Redesigning a nanobody loop by loop against a greasy, acid-studded helical surface

Some protein surfaces ask two things of a binder at once. The site here lies mostly on helices, where phenylalanine, valine and isoleucine offer greasy patches that reward close packing. Glutamates and aspartates are scattered among them, favoring positive charge and penalizing negative charge. A binder has to bury oily side chains without placing the wrong charge beside an acid.

The target is a DUF4325 domain-containing protein from Lachnospiraceae, and the sequence shown may be one domain of it. The binder is a nanobody, a single antibody domain that reaches its target largely through its CDR loops. Every structure and every outcome below is a computer prediction, not a laboratory measurement.

Target sequence: MTIKLKSFVNDAASKTNGLKLKIKLDAALYKKENISVDFEGINKYAFPFFNHSFVLLATPYGFQEIEQIEFLNISEDGMVIYKESMENAKFISELDEKQKRDVERIVNSIFDEK
Starting nanobody: QVQLVESGGGVVQTGDSLMLSCTVSGHTSSINAVGWFRQTPRKQREFVAAIFVKDDITIYGNSVKGRFTVSRDNAKNMVYLRMNSLKPEDTAVYFCAVKVKKNVYPNLPSHYDYWGQGTQVTVSS

Residues are numbered sequentially along each chain. In the starting model, the nanobody's CDR2 lays Phe52, Ile57 and Ile59 against target residues that include Phe91, Val103 and Ile106. Its CDR3 covers the neighboring ground around target Phe47, Asn88 and Ile110, while framework Lys65 pairs with target Asp96. Each variant below is built on the template, meaning the best design so far, and is compared with it.

1. Lysine 102 to tyrosine is a single substitution in CDR3. The variant is about as likely to bind as the template, by the model, so the template stays. Lys102 packs against target Ile110 and forms a salt bridge with target Glu113; Tyr102 has no lasting contact. Nearby, the binder's Tyr105 gives up target Phe47 and Asn51 but picks up Ile92 and Val103. Those new greasy contacts may offset the lost charge pair.

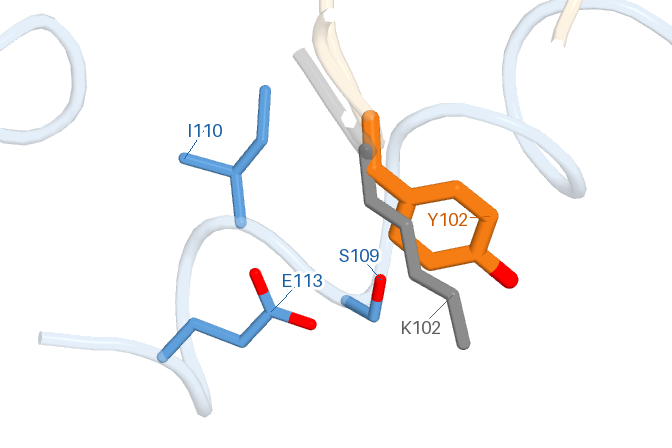
Lysine 102 to tyrosine, with the old side chain in gray, the new one in orange, and target residues Ser109, Ile110 and Glu113 in blue. Here and below, any dashes link polar atoms that lie close in one sampled model; only those that persist from model to model count as bonds in the text.

2. Asparagine 107 to tyrosine, also in CDR3, gives a variant that is less likely to bind, by the model. The template is kept. Asn107 packs against target Phe91, a ring on the helical face. With tyrosine the model has no pose it trusts, so the new contacts cannot be read. Tyrosine is much larger than asparagine, and its bulk may not fit here.

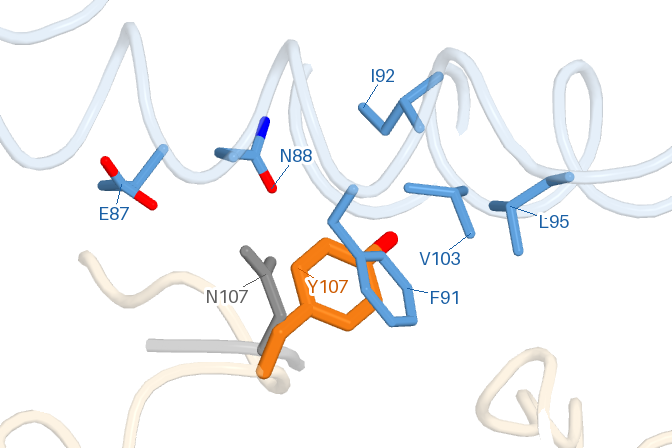
Asparagine 107 to tyrosine, near target residues Glu87, Asn88, Phe91, Ile92, Leu95 and Val103.

3. Here two CDR3 substitutions arrive together: asparagine 107 to methionine and histidine 111 to tyrosine. By the model this variant is less likely to bind, and the template is unchanged. Asn107 sits on target Phe91 and His111 on target Phe47. The prediction settles on no reliable pose for the pair. Both new side chains are larger, which may crowd the loop, but the two effects cannot be separated.

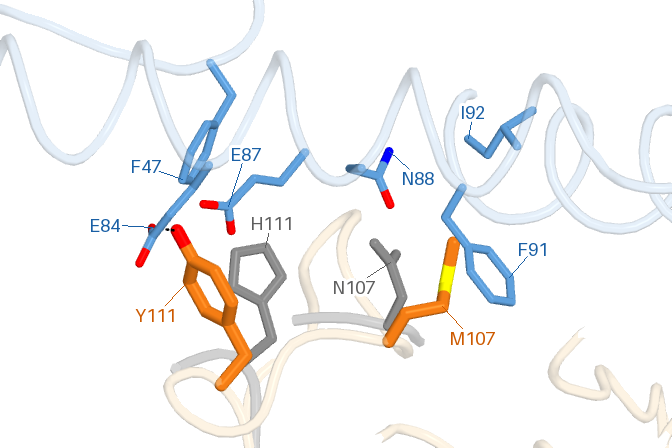
Asparagine 107 to methionine and histidine 111 to tyrosine, near target residues Phe47, Glu84, Glu87, Asn88, Phe91 and Ile92.

4. Tyrosine 105 to glycine strips a large side chain from the middle of CDR3. Even so, the variant is about level with the template in predicted binding, and the template stays. Tyr105 packs against target Phe47, Asn88 and Val107 and hydrogen-bonds to Asn51, whereas Gly105 only grazes the surface. The binder's Val104 now reaches Phe47, and its Pro106 reaches Phe91. These neighbors may cover for the missing ring.

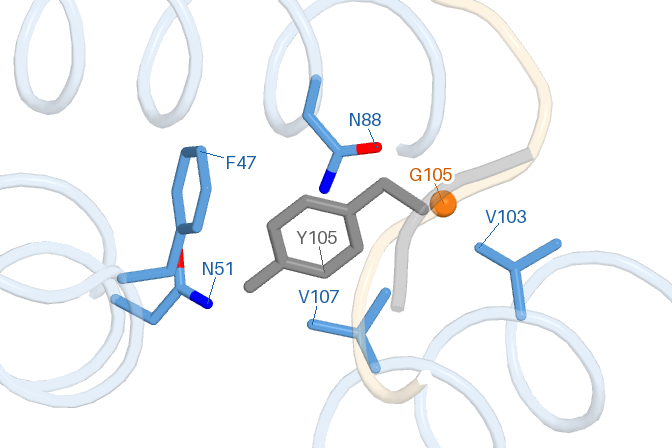
Tyrosine 105 to glycine, near target residues Phe47, Asn51, Asn88, Val103 and Val107.

5. Valine 104 to phenylalanine enlarges a greasy CDR3 side chain. The model sees no real change in the likelihood of binding, and the template carries on. Val104 packs against target Val107 and Ile110; Phe104 keeps only Ile110. The larger ring is still greasy, but it gains no partner, which may be why its extra size brings no advantage.

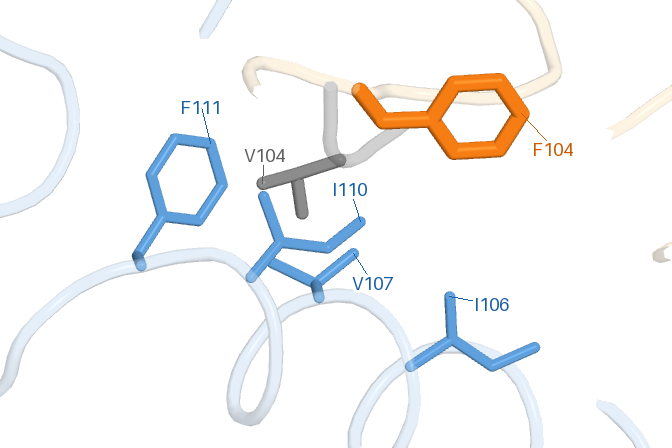
Valine 104 to phenylalanine, near target residues Ile106, Val107, Ile110 and Phe111.

6. Lysine 102 to arginine and asparagine 107 to proline are combined in CDR3. This variant is more likely to bind, by the model, and both substitutions enter the template. Pro107 packs on target Phe91, just as Asn107 did. Arg102 keeps the positive charge but loses lasting contact with Ile110 and Glu113, while the binder's Asn103 gains Ile110. Proline is less polar than asparagine and may suit Phe91 better, though neither substitution has been tested alone.

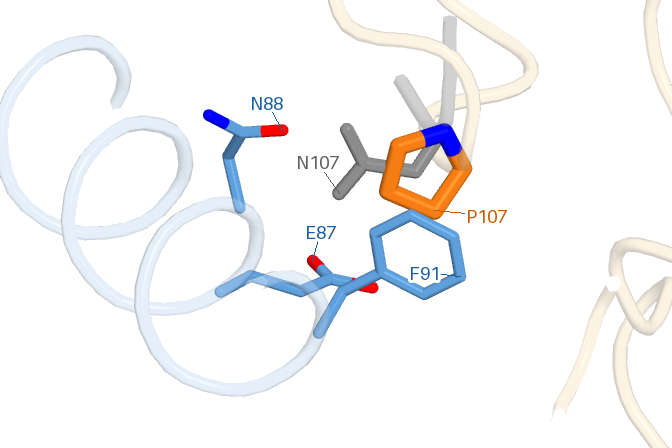
Asparagine 107 to proline, near target residues Glu87, Asn88 and Phe91.

7. Three substitutions come next: isoleucine 59 to phenylalanine in CDR2, with valine 104 to arginine and tyrosine 105 to arginine in CDR3. The variant is far less likely to bind, by the model, so none is kept. Ile59 packs against target Phe91, Gln99 and Val103, and Tyr105 touches several residues around Phe47. No dependable pose remains. A ring may be too big for the place Ile59 fills, but the arginines could share the blame.

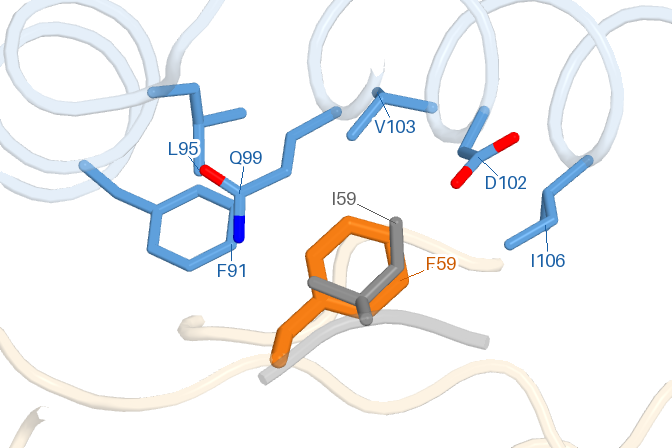
Isoleucine 59 to phenylalanine, near target residues Phe91, Leu95, Gln99, Asp102, Val103 and Ile106.

8. Aspartate 55 to glutamate lengthens an acidic CDR2 side chain and keeps its charge. By the model the variant is more likely to bind, and Glu55 joins the template. The contacts do not explain the gain: Asp55 only brushes target Arg105, and Glu55 makes no steady contact at all in this pose.

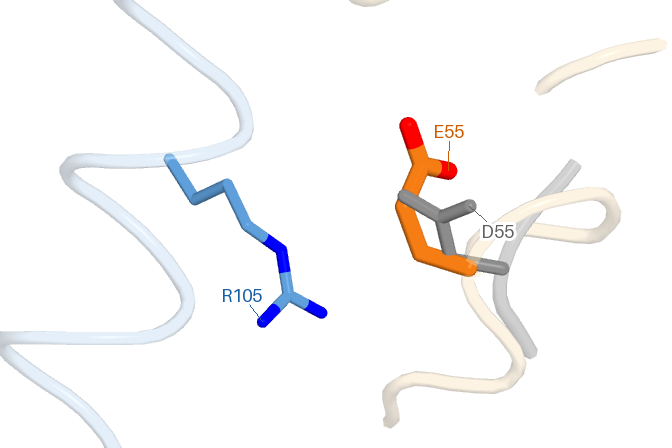
Aspartate 55 to glutamate, near target residue Arg105.

9. This variant changes phenylalanine 52 to tryptophan and isoleucine 59 to alanine in CDR2, plus tyrosine 105 to phenylalanine in CDR3. It is much less likely to bind, by the model, and the template stands. Phe52 packs on target Ile106, while Ile59 covers Phe91, Gln99 and Val103. The new pose is too uncertain to interpret. Alanine may be too small to fill Ile59's place, although the trio hides each part's share.

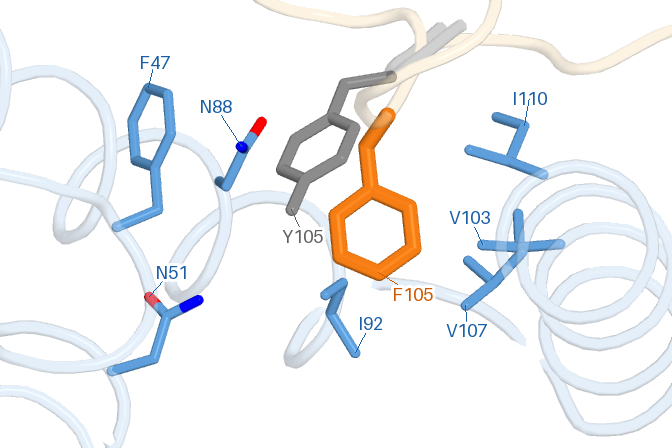
Tyrosine 105 to phenylalanine, near target residues Phe47, Asn51, Asn88, Ile92, Val103, Val107 and Ile110.

10. Valine 104 to tyrosine is paired with proline 107 back to asparagine, both in CDR3. Predicted binding becomes less likely, and the template keeps Val104 and Pro107. Tyr104 packs on target Ile110, which Val104 merely skims, but the binder's Tyr105 loses that same residue. Asn107 still packs on target Phe91. Its greater polarity may make it a poorer match there, though the pair leaves this open.

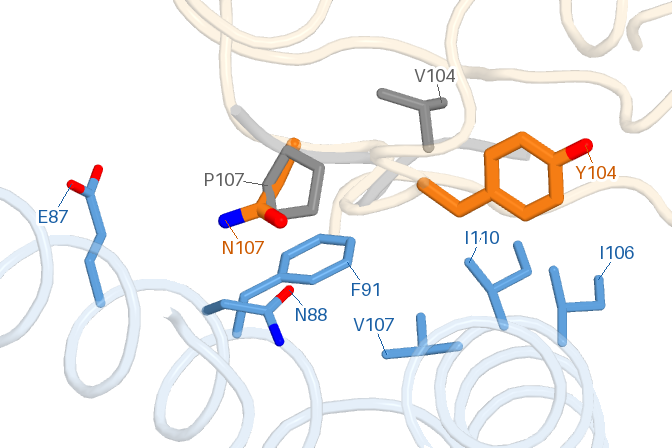
Valine 104 to tyrosine and proline 107 to asparagine, near target residues Glu87, Asn88, Phe91, Ile106, Val107 and Ile110.

11. Arginine 102 to serine and proline 107 to valine again alter CDR3 at two points. The variant is less likely to bind, by the model, and is set aside. Arg102 packs against target Glu113, while the short, uncharged Ser102 just skims Ile110. Val107 stays on Phe91. Losing a positive charge beside an acid may hurt, yet Tyr102 lost it earlier without a clear penalty, so the cause remains uncertain.

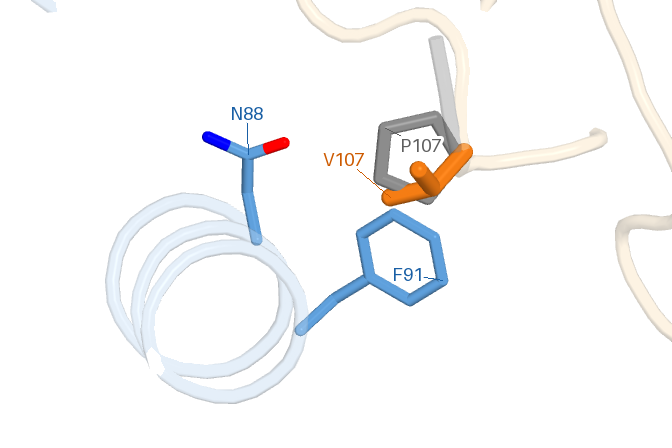
Proline 107 to valine, near target residues Asn88 and Phe91.

12. Threonine 58 to leucine in CDR2 joins proline 107 to isoleucine and serine 110 to threonine in CDR3. The result is a virtual tie with the template, which stays. Ile107 reaches target Glu87 and Asn88 as well as Phe91, and Thr110 keeps Ser110's hydrogen bond to Glu84. The binder's Lys54 also gains a salt bridge with Glu113. Lost packing by Ile59 and Tyr105, on target Val103, Val107 and Ile110, may cancel these gains.

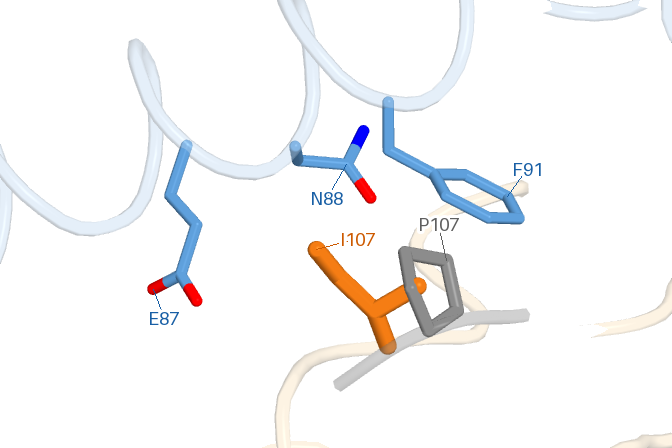
Proline 107 to isoleucine, near target residues Glu87, Asn88 and Phe91.

13. Glutamate 55 to serine in CDR2 is combined with tyrosine 105 to alanine and leucine 108 to valine in CDR3. By the model, this variant is far less likely to bind, and nothing is carried forward. Leu108 packs against target Glu84 and Glu87, and Tyr105 spans Phe47 to Ile110. No pose can be relied on after the change. All three new side chains are smaller, so the loops may cover too little surface together.

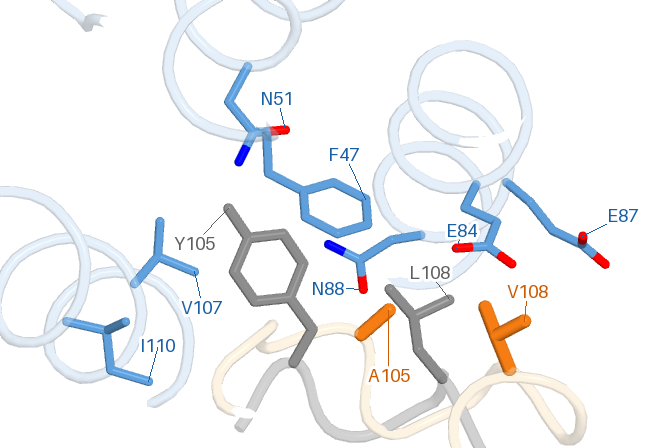
Tyrosine 105 to alanine and leucine 108 to valine, near target residues Phe47, Asn51, Glu84, Glu87, Asn88, Val107 and Ile110.

14. Three CDR3 substitutions are made at once: valine 104 to alanine, proline 106 to isoleucine and histidine 111 to glutamine. The variant is far more likely to bind, by the model, and all three enter the template. The binder's Ile106 packs on target Phe91 as well as Val103, a good match of greasy surfaces that may contribute. In CDR2, Lys54 now pairs with target Glu113 and Glu55 hydrogen-bonds to Ser109. Those two contacts also appeared in the tied variant 12, so they are unlikely to explain the jump by themselves.

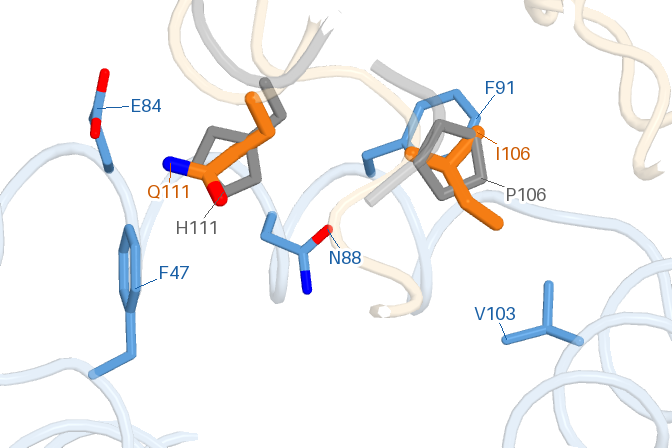
Proline 106 to isoleucine and histidine 111 to glutamine, near target residues Phe47, Glu84, Asn88, Phe91 and Val103.

15. Isoleucine 59 to threonine in CDR2 comes with proline 107 to threonine and leucine 108 to glutamate in CDR3. The variant is far less likely to bind, by the model, and the template holds. Leu108 now packs among target Phe47, Glu84, Glu87 and Asn88. A glutamate there would bring negative charge toward two acids, a likely source of repulsion. Thr59 is also more polar than the isoleucine it replaces, and no trusted pose survives to divide the cost.

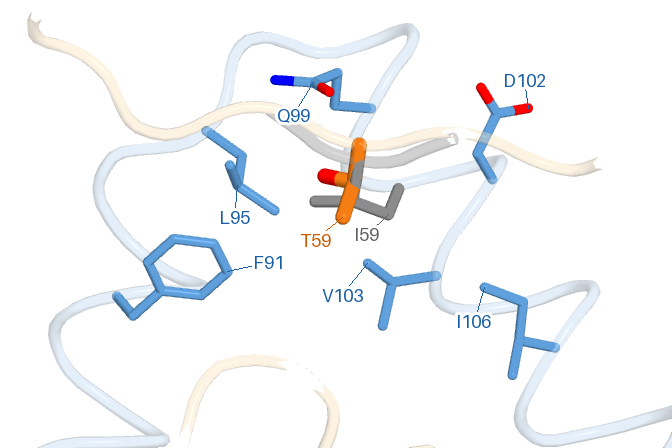
Isoleucine 59 to threonine, laid onto the earlier design's pose, near target residues Phe91, Leu95, Gln99, Asp102, Val103 and Ile106.

16. Glutamate 55 to serine and isoleucine 57 to asparagine change CDR2, while alanine 104 to methionine changes CDR3. This variant is less likely to bind, by the model, so the template remains. Ser55 loses Glu55's contacts with target Ile106 and Ser109. Asn57 keeps Ile106 but leaves Asp102 and Arg105, and Met104 adds little. Swapping greasy Ile57 for a polar side chain may weaken the packing, though it is only one of three changes.

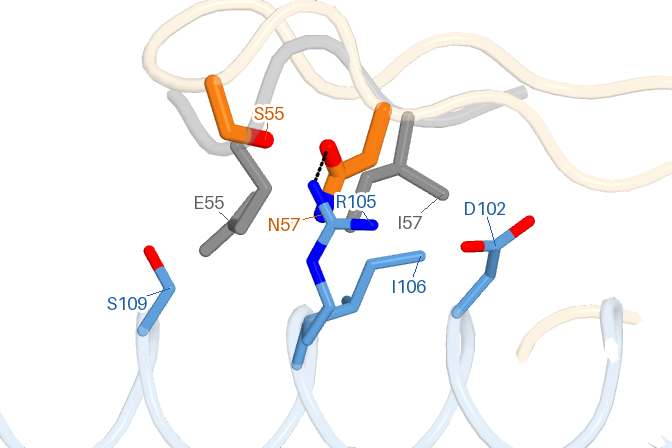
Glutamate 55 to serine and isoleucine 57 to asparagine, near target residues Asp102, Arg105, Ile106 and Ser109.

17. Three CDR2 substitutions go in together: phenylalanine 52 to threonine, isoleucine 57 to threonine and isoleucine 59 to lysine. The variant is much less likely to bind, by the model, and the template is untouched. The original trio packs around target Ile106, with Ile59 extending to Phe91, Leu95 and Val103. Replacing three greasy side chains with polar or charged ones probably removes much of that packing, and the model finds no firm pose.

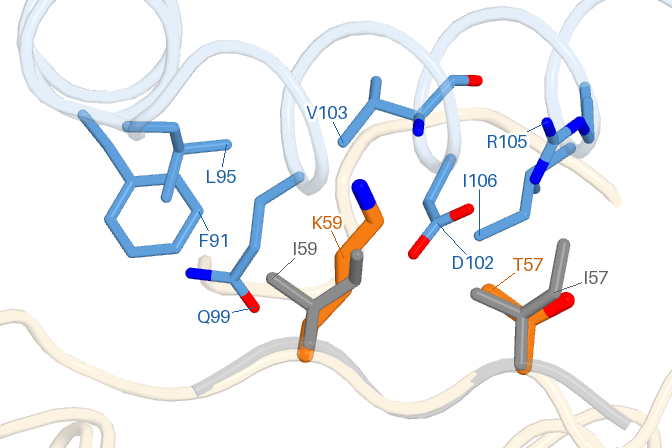
Isoleucine 57 to threonine and isoleucine 59 to lysine, laid onto the earlier design's pose, near target residues Phe91, Leu95, Gln99, Asp102, Val103, Arg105 and Ile106.

18. Glutamate 55 to leucine stands alone in CDR2. Predicted binding is about the same, and Glu55 stays in the template. Glu55 packs on target Ile106 and hydrogen-bonds to Ser109, but its negative charge lies close to target Glu113. Leu55 packs on Arg105 and Ser109 instead. Losing the hydrogen bond while relieving the like-charge clash may roughly balance out.

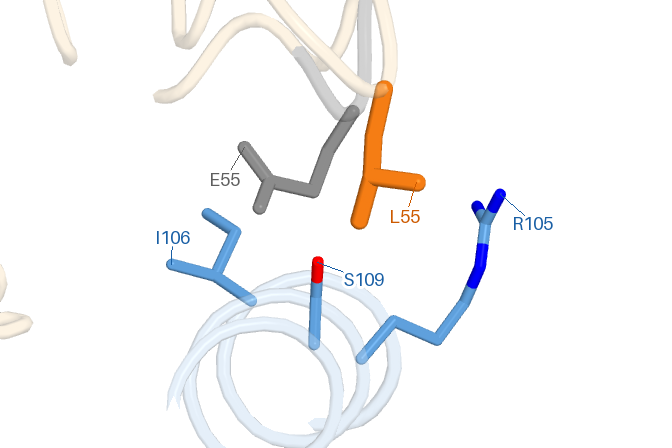
Glutamate 55 to leucine, near target residues Arg105, Ile106 and Ser109.

19. Lysine 54 to arginine in CDR2 is tested with tyrosine 105 to arginine in CDR3. The model rates the variant about as likely to bind as the template, which is retained. Arg54 preserves the salt bridge with target Glu113, as expected from its matching charge. Arg105 still packs on Phe47 and adds Asn88, but loses the hydrogen bond to Asn51. These modest trades may explain the tie.

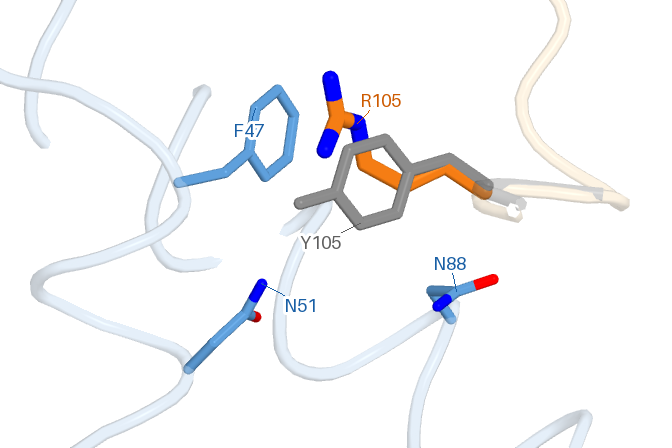
Tyrosine 105 to arginine, near target residues Phe47, Asn51 and Asn88.

The best design overall is variant 14, which the model rates as far more likely to bind than the starting nanobody. It differs from the start by aspartate 55 to glutamate, lysine 102 to arginine, valine 104 to alanine, proline 106 to isoleucine, asparagine 107 to proline and histidine 111 to glutamine.

Best design: QVQLVESGGGVVQTGDSLMLSCTVSGHTSSINAVGWFRQTPRKQREFVAAIFVKEDITIYGNSVKGRFTVSRDNAKNMVYLRMNSLKPEDTAVYFCAVKVKRNAYIPLPSQYDYWGQGTQVTVSS

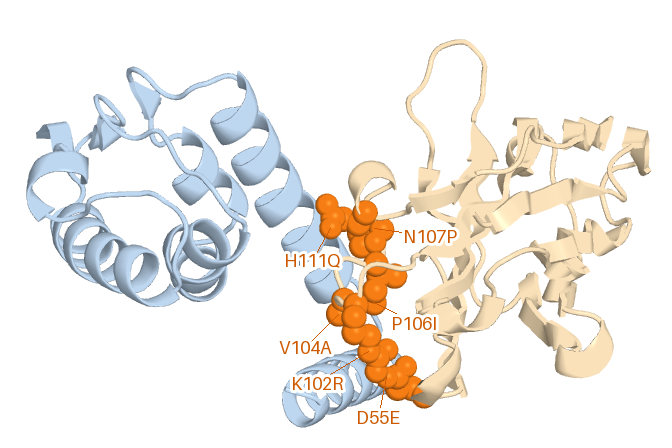
The whole complex of the best design, with the target in pale blue, the nanobody in pale orange, and the side chains that differ from the start as orange spheres.

What does this target want from a binder? The predictions favor a greasy core in CDR2. Ile59 rests on target Phe91, Leu95, Val103 and Ile106, and every variant that replaces it, whether with a larger, smaller, polar or charged side chain, falls far behind. Each also carries other changes, so this is a strong suspicion rather than an isolated result. Phe52 and Ile57 extend the same core, and their replacements appear only in losing combinations.

In CDR3, the predictions favor isoleucine at 106, against target Phe91 and Val103, and a compact proline at 107. Tyrosine at 107 is the one substitution there shown to hurt by itself, while isoleucine is tolerated in a tied combination. Leucine suits 108, beside target Glu84 and Glu87, where a negative charge is best avoided. Position 104 seems to need no large side chain: alanine sits in the best design, and phenylalanine gave the earlier template no advantage.

Positive charge has a natural place near target Glu113, supplied by Lys54 and Arg102, and near Asp96, supplied by Lys65. Arginine can stand in for Lys54 in a tied variant, but the value of charge at 102 is less settled. Other positions are forgiving. Position 105 accepts glycine alone, and arginine alongside the Lys54 change, while position 55 accepts leucine in place of glutamate. On these predictions, the sensible course is to protect the CDR2 core, keep acids away from the target's acids, and explore the tolerant positions one substitution at a time.